This site on a DUF3127 domain-containing protein from Prevotella poses a problem of mixed chemistry. Its strands carry hydrophobic side chains and exposed backbone groups, while acidic residues lie among them and in the adjoining loops. A binder, here a nanobody, has to cover nonpolar surface without burying polar groups unpaired. All structures and outcomes below are computed, not measured, and real binding may differ.

Target sequence: MEDLENVVFKVKALQPVVKGISQRDGQAWQRRDVVLEAEENVVYPDALVATLHGSMIEKFTLQEGDRLKVSLHYGVRQWQDRWFNDIRIIKFERV

Starting nanobody: DVQLQASGGGSVQAGGSLRLSCVASQNISNFPTVGWYRQVPGSQRERVALIFLNIRSYAGSVEGRFTISRDNAKNSIYLQMNNLKPEDSAVYYCRAKGGGDYWGQGTQVTVSS

Backbone model:
């Protein structure tokens, strides 16, 4: 389910790809956090962190400054007894 | 199960202003996405403005003229429309997305030359 549909953001920052192996089924997984900046005509536009998962990371090479039309899913995750927002990129394309 | 009631539309001359309101029947303050869309007969509904978490986004044709806001105490979503143009004439629909995807019934905006 998409909570935000086809909105253009600018890539402000890219975090390293993080990889691992699932203990449940032995499948490789990967994720990459992307800082998405709103396209606003202000000095400090608002931004959020959203995550690419799996093969979406390999769709094309992202660079800081790229303009992406994205769809996002808003979720939460728990880690070490803390709750965090988990915004996932479901679809994206270069503009 | 969430009902959205849109209001505030009407007729106005070009250059005028209108403020649209949308009141939800249940608490939607935790919904990550709220917005306004518009539709001219025979065309697809287009996004005008939205709030996603802390991000506001506007269609290019309305940027600088329209301002979306929400008031959690009143369980309401607003669209302030300034410097209206005939091209802004449409039925305006509010939308709220959270656990579900809910739409208002629409309110007509008519801008005359």
């Amino acid at each position: 389910m998409e909570d935000l549909e086809n909105v253009v953001f600018k890539v402000k920052a890219l975090q390293p790809v993080v990889k691992g192996i699932s203990q449940r089924d032995g499948q490789a997984w990967q994720r990459r956090d992307v800082v998405l900046e709103a396209e606003e005509n202000v000095v400090y536009p608002d931004a959020l962190v959203a995550t690419l998962h799996g093969s979406m990371i390999e769709k094309f090479t992202l660079q800081e400054g790229d303009r992406l039309k994205v769809s996002l899913h808003y979720g939460v995750r728990q880690w070490q007894d803390r709750w965090f927002n988990d915004i996932r990129i479901i679809k994206f394309e270069r503009v | 199960d969430v009902q959205l009631q849109a209001s505030g539309g009407g007729s106005v001359q070009a250059g005028g202003s209108l403020r649209l309101s949308c009141v939800a029947s249940q608490n939607i303050s935790n919904f990550p996405t709220v917005g306004w869309y518009r539709q001219v007969p025979g065309s697809q509904r287009e996004r005008v403005a939205l709030i996603f978490l802390n991000i506001r986004s506007y269609a290019g044709s309305v940027e600088g003229r329209f301002t979306i806001s929400r008031d959690n105490a009143k369980n309401s979503i607003y669209l302030q429309m300034n410097n209206l143009k005939p091209e802004d004439s449409a039925v305006y629909y509010c939308r709220a997305k959270g656990g579900g995807d809910y739409w208002g019934q629409g309110t007509q905006v008519t801008v005359s030359s």

Numbering is sequential along each chain, not by an antibody scheme. At the start, binder F52 in CDR2 lies against target D3, L4, L48, L72, Y74 and I87, with binder P32, L53 and I55 packing nearby. Binder T33, R47, N54 and K97 hydrogen-bond to the target backbone, and binder R95 forms a salt bridge with target E5. Each trial mutates the parent, the best nanobody so far.

## Trial 1: V34I/N54D

The predicted verdict on V34I/N54D is detrimental. In the parent, V34 in CDR1 has no steady target contact, while N54 in CDR2 hydrogen-bonds to the backbone of target A47. The variant cannot be placed with confidence. Aspartate lacks the amide donor of asparagine and brings negative charge near target D46, a plausible but unisolated cause.

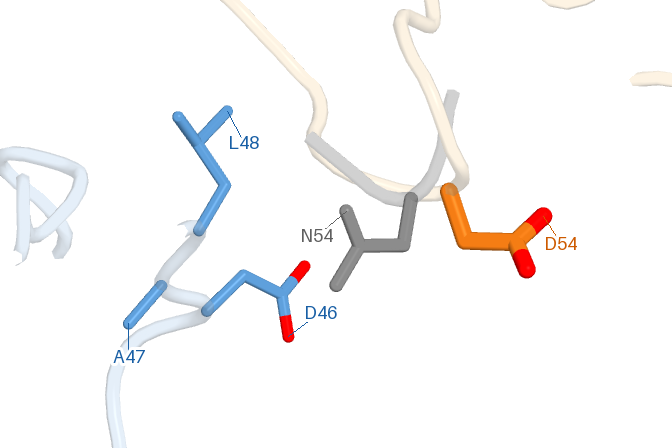
Binder N54D near target D46, A47 and L48, with the old side chain gray, the new one orange and target residues blue. Here and below, any dashes link polar atoms that lie close in one sampled model; the text follows the consensus of the predictions, so the two can differ.

## Trial 2: S57I/G98F

Note on S57I/G98F: predicted binding goes up. Binder S57 in CDR2 only grazes target V7, whereas I57 packs against target L4 and V7. In CDR3, G98 brushes target D3, and F98 adds only a light touch on target Y74. Binder I55 loses target F9. The added hydrophobic packing at position 57 seems the likelier source of the gain, and both mutations carry forward.

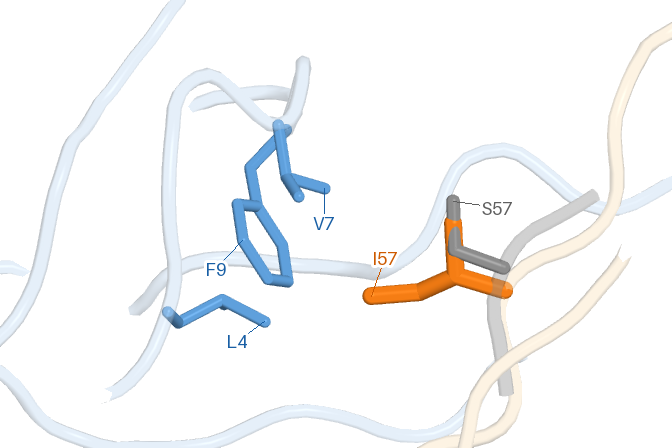
Binder S57I beside target L4, V7 and F9.

## Trial 3: L50W/F52L

Of the parent and the L50W/F52L variant, the better predicted binder is the parent, by far. Its CDR2 residue L50 rests on target L4, and its F52 spans the hydrophobic patch. No reliable pose emerges for the variant. Leucine may underfill the space of the ring, while tryptophan may crowd target L4.

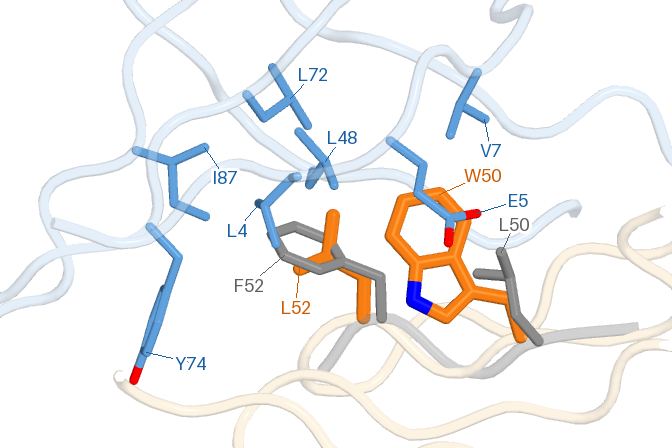
Binder L50W/F52L with target L4, L48, L72, Y74 and I87.

## Trial 4: L53F/I55F

The change is L53F/I55F, and the modelled verdict is destabilizing for binding. Binder L53 contacts target Y74 and I87, but F53 keeps only the former. Binder F55 adds target F9 and A38 to D46, A47 and L48. Elsewhere, binder F52 loses target L72, and the polar contacts rearrange: binder R95 gives up its salt bridge to target E5, and binder K97 gains one to target D3. The two larger rings may shift the nanobody's seating.

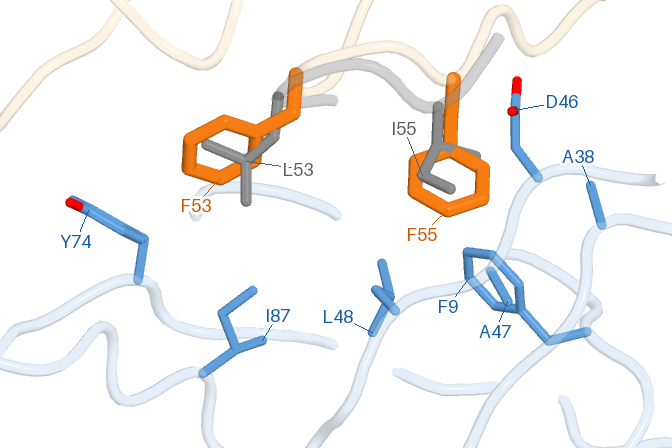
Binder L53F/I55F with target F9, A38, L48, Y74 and I87.

## Trial 5: L50F/F52A

With L50F/F52A present, the binder's hold is expected to loosen sharply. Alanine removes the ring that covers target L48, L72, Y74 and I87 in the parent. A new ring at binder position 50, where leucine meets target L4, apparently cannot make up for it, although the variant's placement is too uncertain to show its contacts.

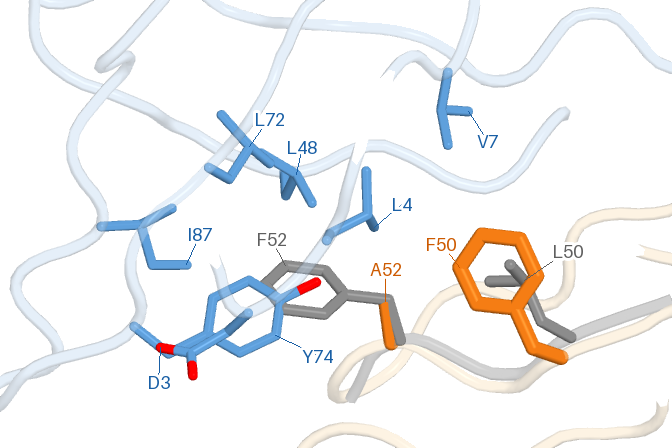
Binder L50F/F52A with target L4, L48, L72, Y74 and I87.

## Trial 6: F52Y/I55F

The computed verdict on F52Y/I55F is strongly detrimental. The parent's F52 sits on the hydrophobic patch and its I55 on target D46, A47 and L48, while the variant has no dependable pose. The tyrosine hydroxyl may be buried without a partner. However, I55F also appears in the unfavorable trial 4 and may share the blame.

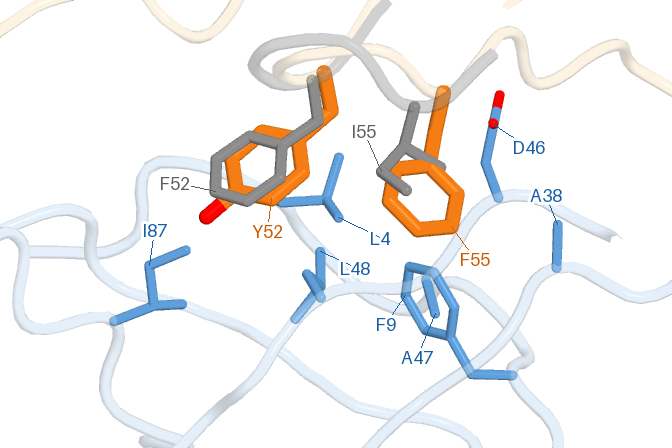
Binder F52Y/I55F with target L4, F9, D46, L48 and I87.

## Trial 7: T33D/I55V

Note on T33D/I55V: predicted binding stays about level. In CDR1, D33 loses the hydrogen bond that threonine makes to the backbone of target D3. Binder V55 keeps the contacts of isoleucine. Binder R56 gains a salt bridge and a backbone hydrogen bond with target D46, and binder Y58 meets target E40, but binder R95 loses its bridge to target E5 and binder K97 its packing on target D3. Gains and losses seem to cancel, and the parent stays.

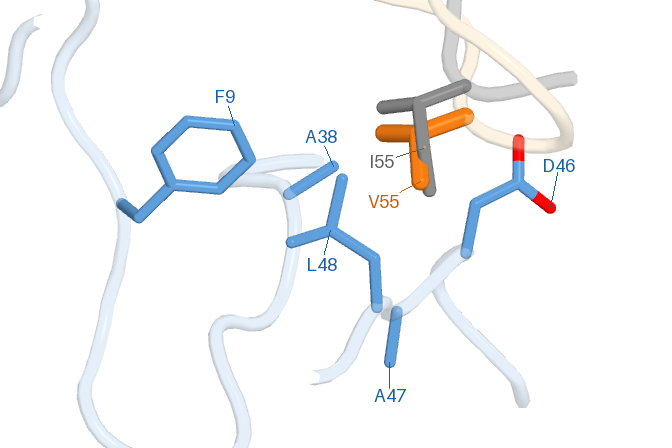
Binder I55V with target F9, A38, D46, A47 and L48.

## Trial 8: P32V/R56M

Between the parent and P32V/R56M, the prediction favors the parent. In CDR1, V32 contacts target Y74 as proline does, while in CDR2, M56 loses arginine's faint contact with target E40. Binder F52 no longer packs against target Y74, nor binder L53 against target I87. The rigidity of proline may help keep those neighbors seated.

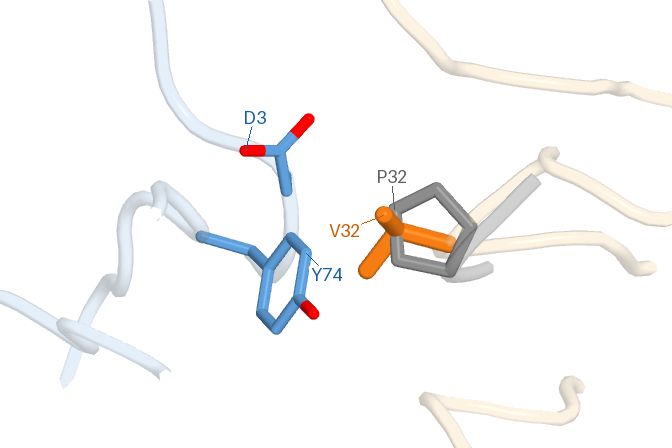
Binder P32V beside target D3 and Y74.

## Trial 9: F52V/L53H

This variant carries F52V/L53H, predicted to be strongly destabilizing for binding. Both parent residues cover target Y74 and I87, and the variant finds no convincing placement. Valine is probably too short to span the patch, and histidine puts a more polar group on largely nonpolar surface.

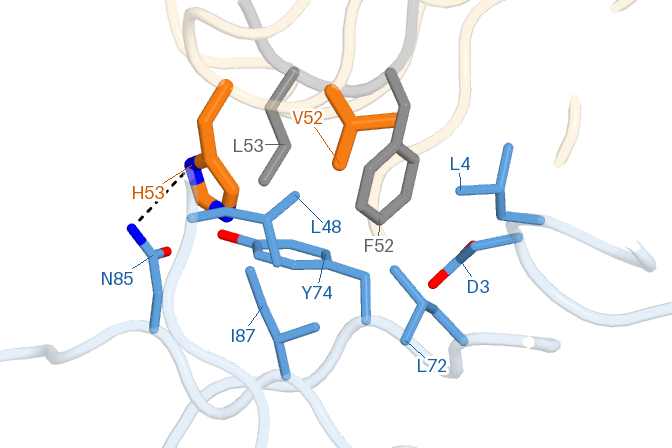
Binder F52V/L53H with target L4, L48, L72, Y74 and I87.

## Trial 10: L53Q/G99S

With L53Q/G99S in place, the modelled hold loosens. Binder Q53 still reaches target Y74 and I87, as leucine does. In CDR3, G99 skims target M1 and D3, and S99 skims only the first. These contacts do little to explain the loss, though an amide may suit target I87 less well than a hydrocarbon does.

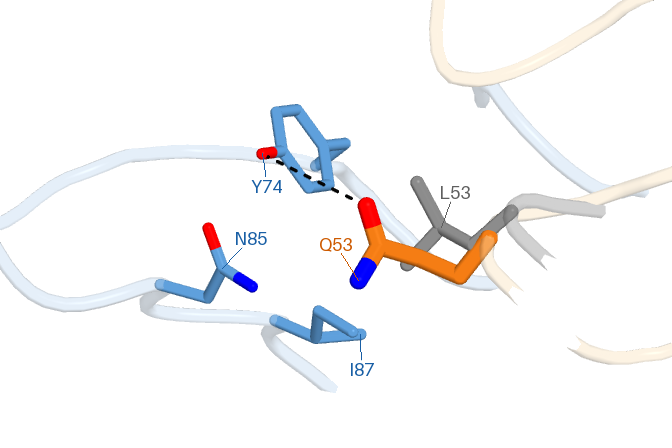
Binder L53Q with target Y74, N85 and I87.

## Trial 11: I55V/I57A

The predicted verdict on I55V/I57A is strongly detrimental. Binder V55 retains target D46, A47 and L48 and adds F9. Binder A57, however, loses target L4 and scarcely reaches V7, and the bridge from binder R95 to target E5 disappears. Since I55V is part of the neutral trial 7, the lost packing at position 57 is the likelier cause.

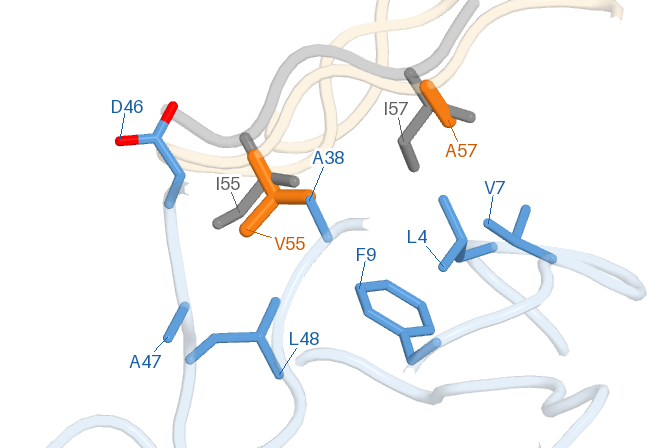
Binder I55V/I57A with target L4, V7, F9, D46 and L48.

## Trial 12: P32S/T33V

Note on P32S/T33V: computed binding goes down. Binder S32 keeps target Y74 and adds a hydrogen bond to target D3. Binder V33, lacking the threonine hydroxyl, trades a bond to the backbone of that same residue for simple packing. Binder L50 and F52 lose their packing on target L4 and D3 respectively, and binder R95 loses its salt bridge. The new hydrogen bond apparently does not repay these losses.

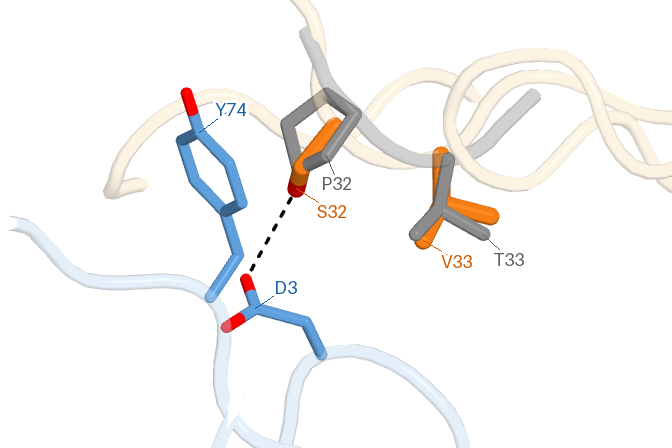
Binder P32S/T33V beside target D3 and Y74.

## Trial 13: L53N/K97D

Of the parent and L53N/K97D, the parent is predicted to bind much better. Its L53 covers target Y74 and I87, and its K97 in CDR3 lies against target D3. The variant's pose is unresolved. Asparagine probably sacrifices hydrophobic contact, and aspartate may be repelled by the target's acidic N-terminal stretch.

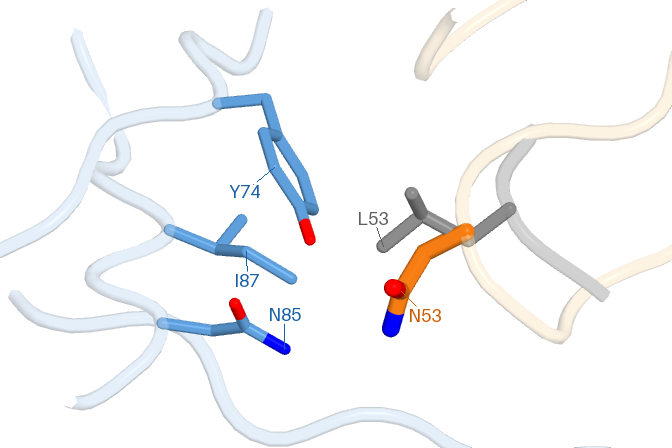
Binder L53N with target Y74, N85 and I87.

## Trial 14: F52E/K97V

The change is F52E/K97V, and the computed verdict is severely destabilizing for binding. No trustworthy pose is available. Glutamate would put a charge where the parent's ring meets target L4, L48, L72 and I87, probably at a high cost in desolvation. Valine also removes the positive charge beside target D3.

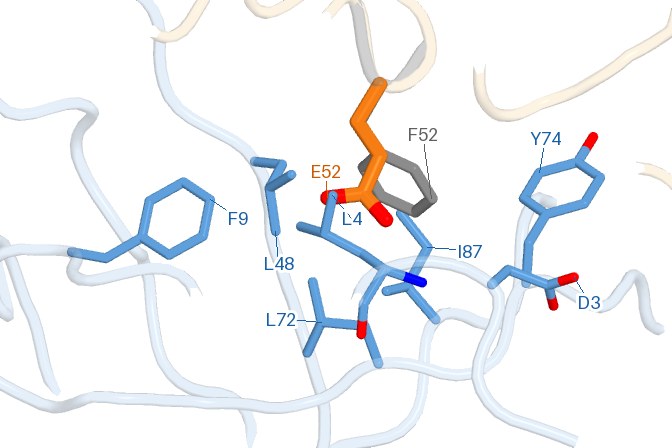
Binder F52E, laid onto the parent's pose, with target L4, L48, L72, Y74 and I87.

## Trial 15: V34I/I55V

With V34I/I55V present, the binder's hold is expected to tighten. Binder position 34 has no steady target contact before or after, and V55 keeps target D46, A47 and L48. As in trial 7, binder R56 gains a salt bridge and a backbone hydrogen bond with target D46, and binder Y58 settles against target E40. Binder L50 loses target L4.

The smaller valine may let CDR2 approach these acidic residues, this time without losing the hydrogen bond of binder T33. Those gains are absent in trial 11, so context matters, and V34I may contribute indirectly. Both mutations carry forward.

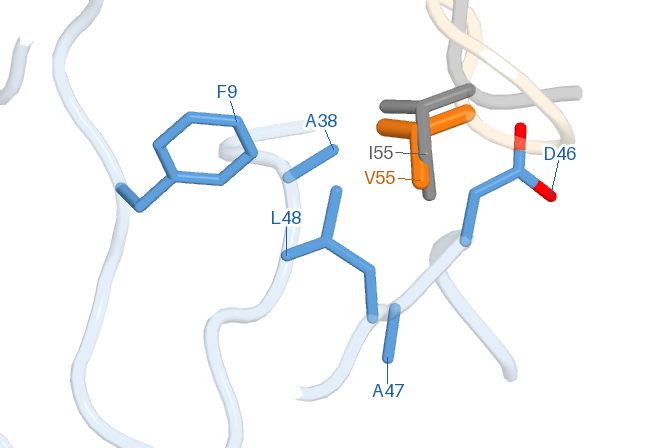
Binder I55V beside target F9, A38, D46, A47 and L48.

## Trial 16: P32M/Y58N

The modelled verdict on P32M/Y58N is strongly detrimental. Binder M32 retains proline's contacts with target D3 and Y74, but N58 in CDR2 loses tyrosine's packing on target E40. Binder T33 loses its bond to the target backbone, and binder F52 loses target Y74 and I87. The longer methionine may displace the central ring, compounding the loss at position 58.

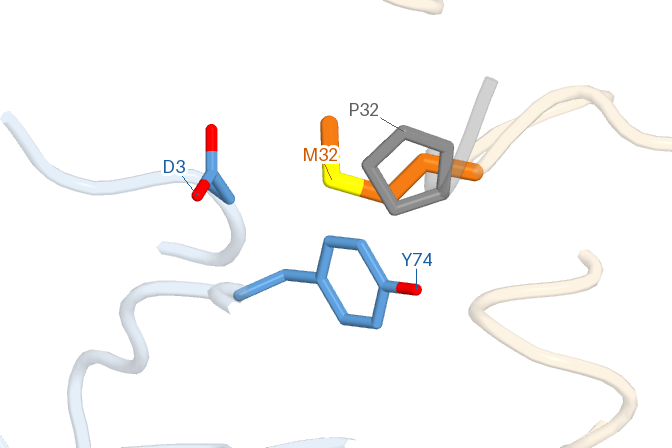
Binder P32M beside target D3 and Y74.

## Trial 17: T33Y/K97H

Note on T33Y/K97H: predicted binding falls steeply. Binder Y33 replaces the hydrogen bond to the backbone of target D3 with packing on target D3 and L4. Binder H97 keeps lysine's contact with target D3 and adds a hydrogen bond. Binder L50 regains target L4, but binder I57 moves from target L4 to F9, and binder F52 loses target I87. The bulk of tyrosine may disturb the central packing.

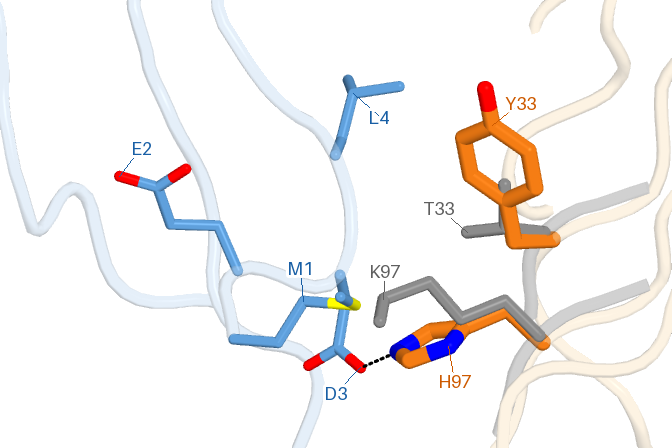
Binder T33Y/K97H with target M1, E2, D3 and L4.

## The resulting design

The best design overall comes from trial 15 and carries V34I/I55V/S57I/G98F. It is predicted to bind far better than the start, with moderate confidence in the modelled interface.

Final nanobody: DVQLQASGGGSVQAGGSLRLSCVASQNISNFPTIGWYRQVPGSQRERVALIFLNVRIYAGSVEGRFTISRDNAKNSIYLQMNNLKPEDSAVYYCRAKFGGDYWGQGTQVTVSS

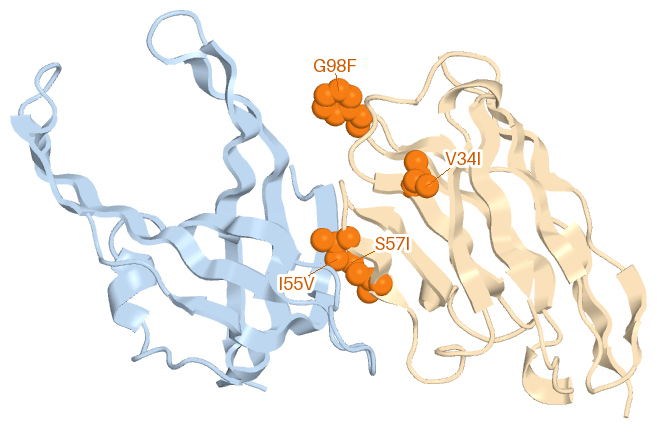
The final complex, with the target pale blue, the binder pale orange and the side chains that differ from the start as orange spheres.

## What this target wants

The predictions favor a hydrophobic CDR2 centered on F52, whose ring covers target L4, L48, L72, Y74 and I87. Every variant that replaces it fares far worse, although mutations always come in pairs, so individual roles are inferred. Around it, aliphatic side chains are favored: leucine at binder position 53 for target Y74 and I87, a compact valine at 55 for target D46 to L48, and isoleucine at 57 for target L4 and V7.

At the rim, the favored design keeps binder P32 against target Y74, and binder T33, R47 and N54 as hydrogen-bond partners for the target backbone. Binder R56, Y58 and K97 meet the acidic target residues D46, E40 and D3 respectively. The predictions disfavor smaller or more polar residues at binder positions 52, 53 and 57, negative charge at 54 or 97, and bulky rings at 33, 53 or 55, even where a ring adds contacts of its own.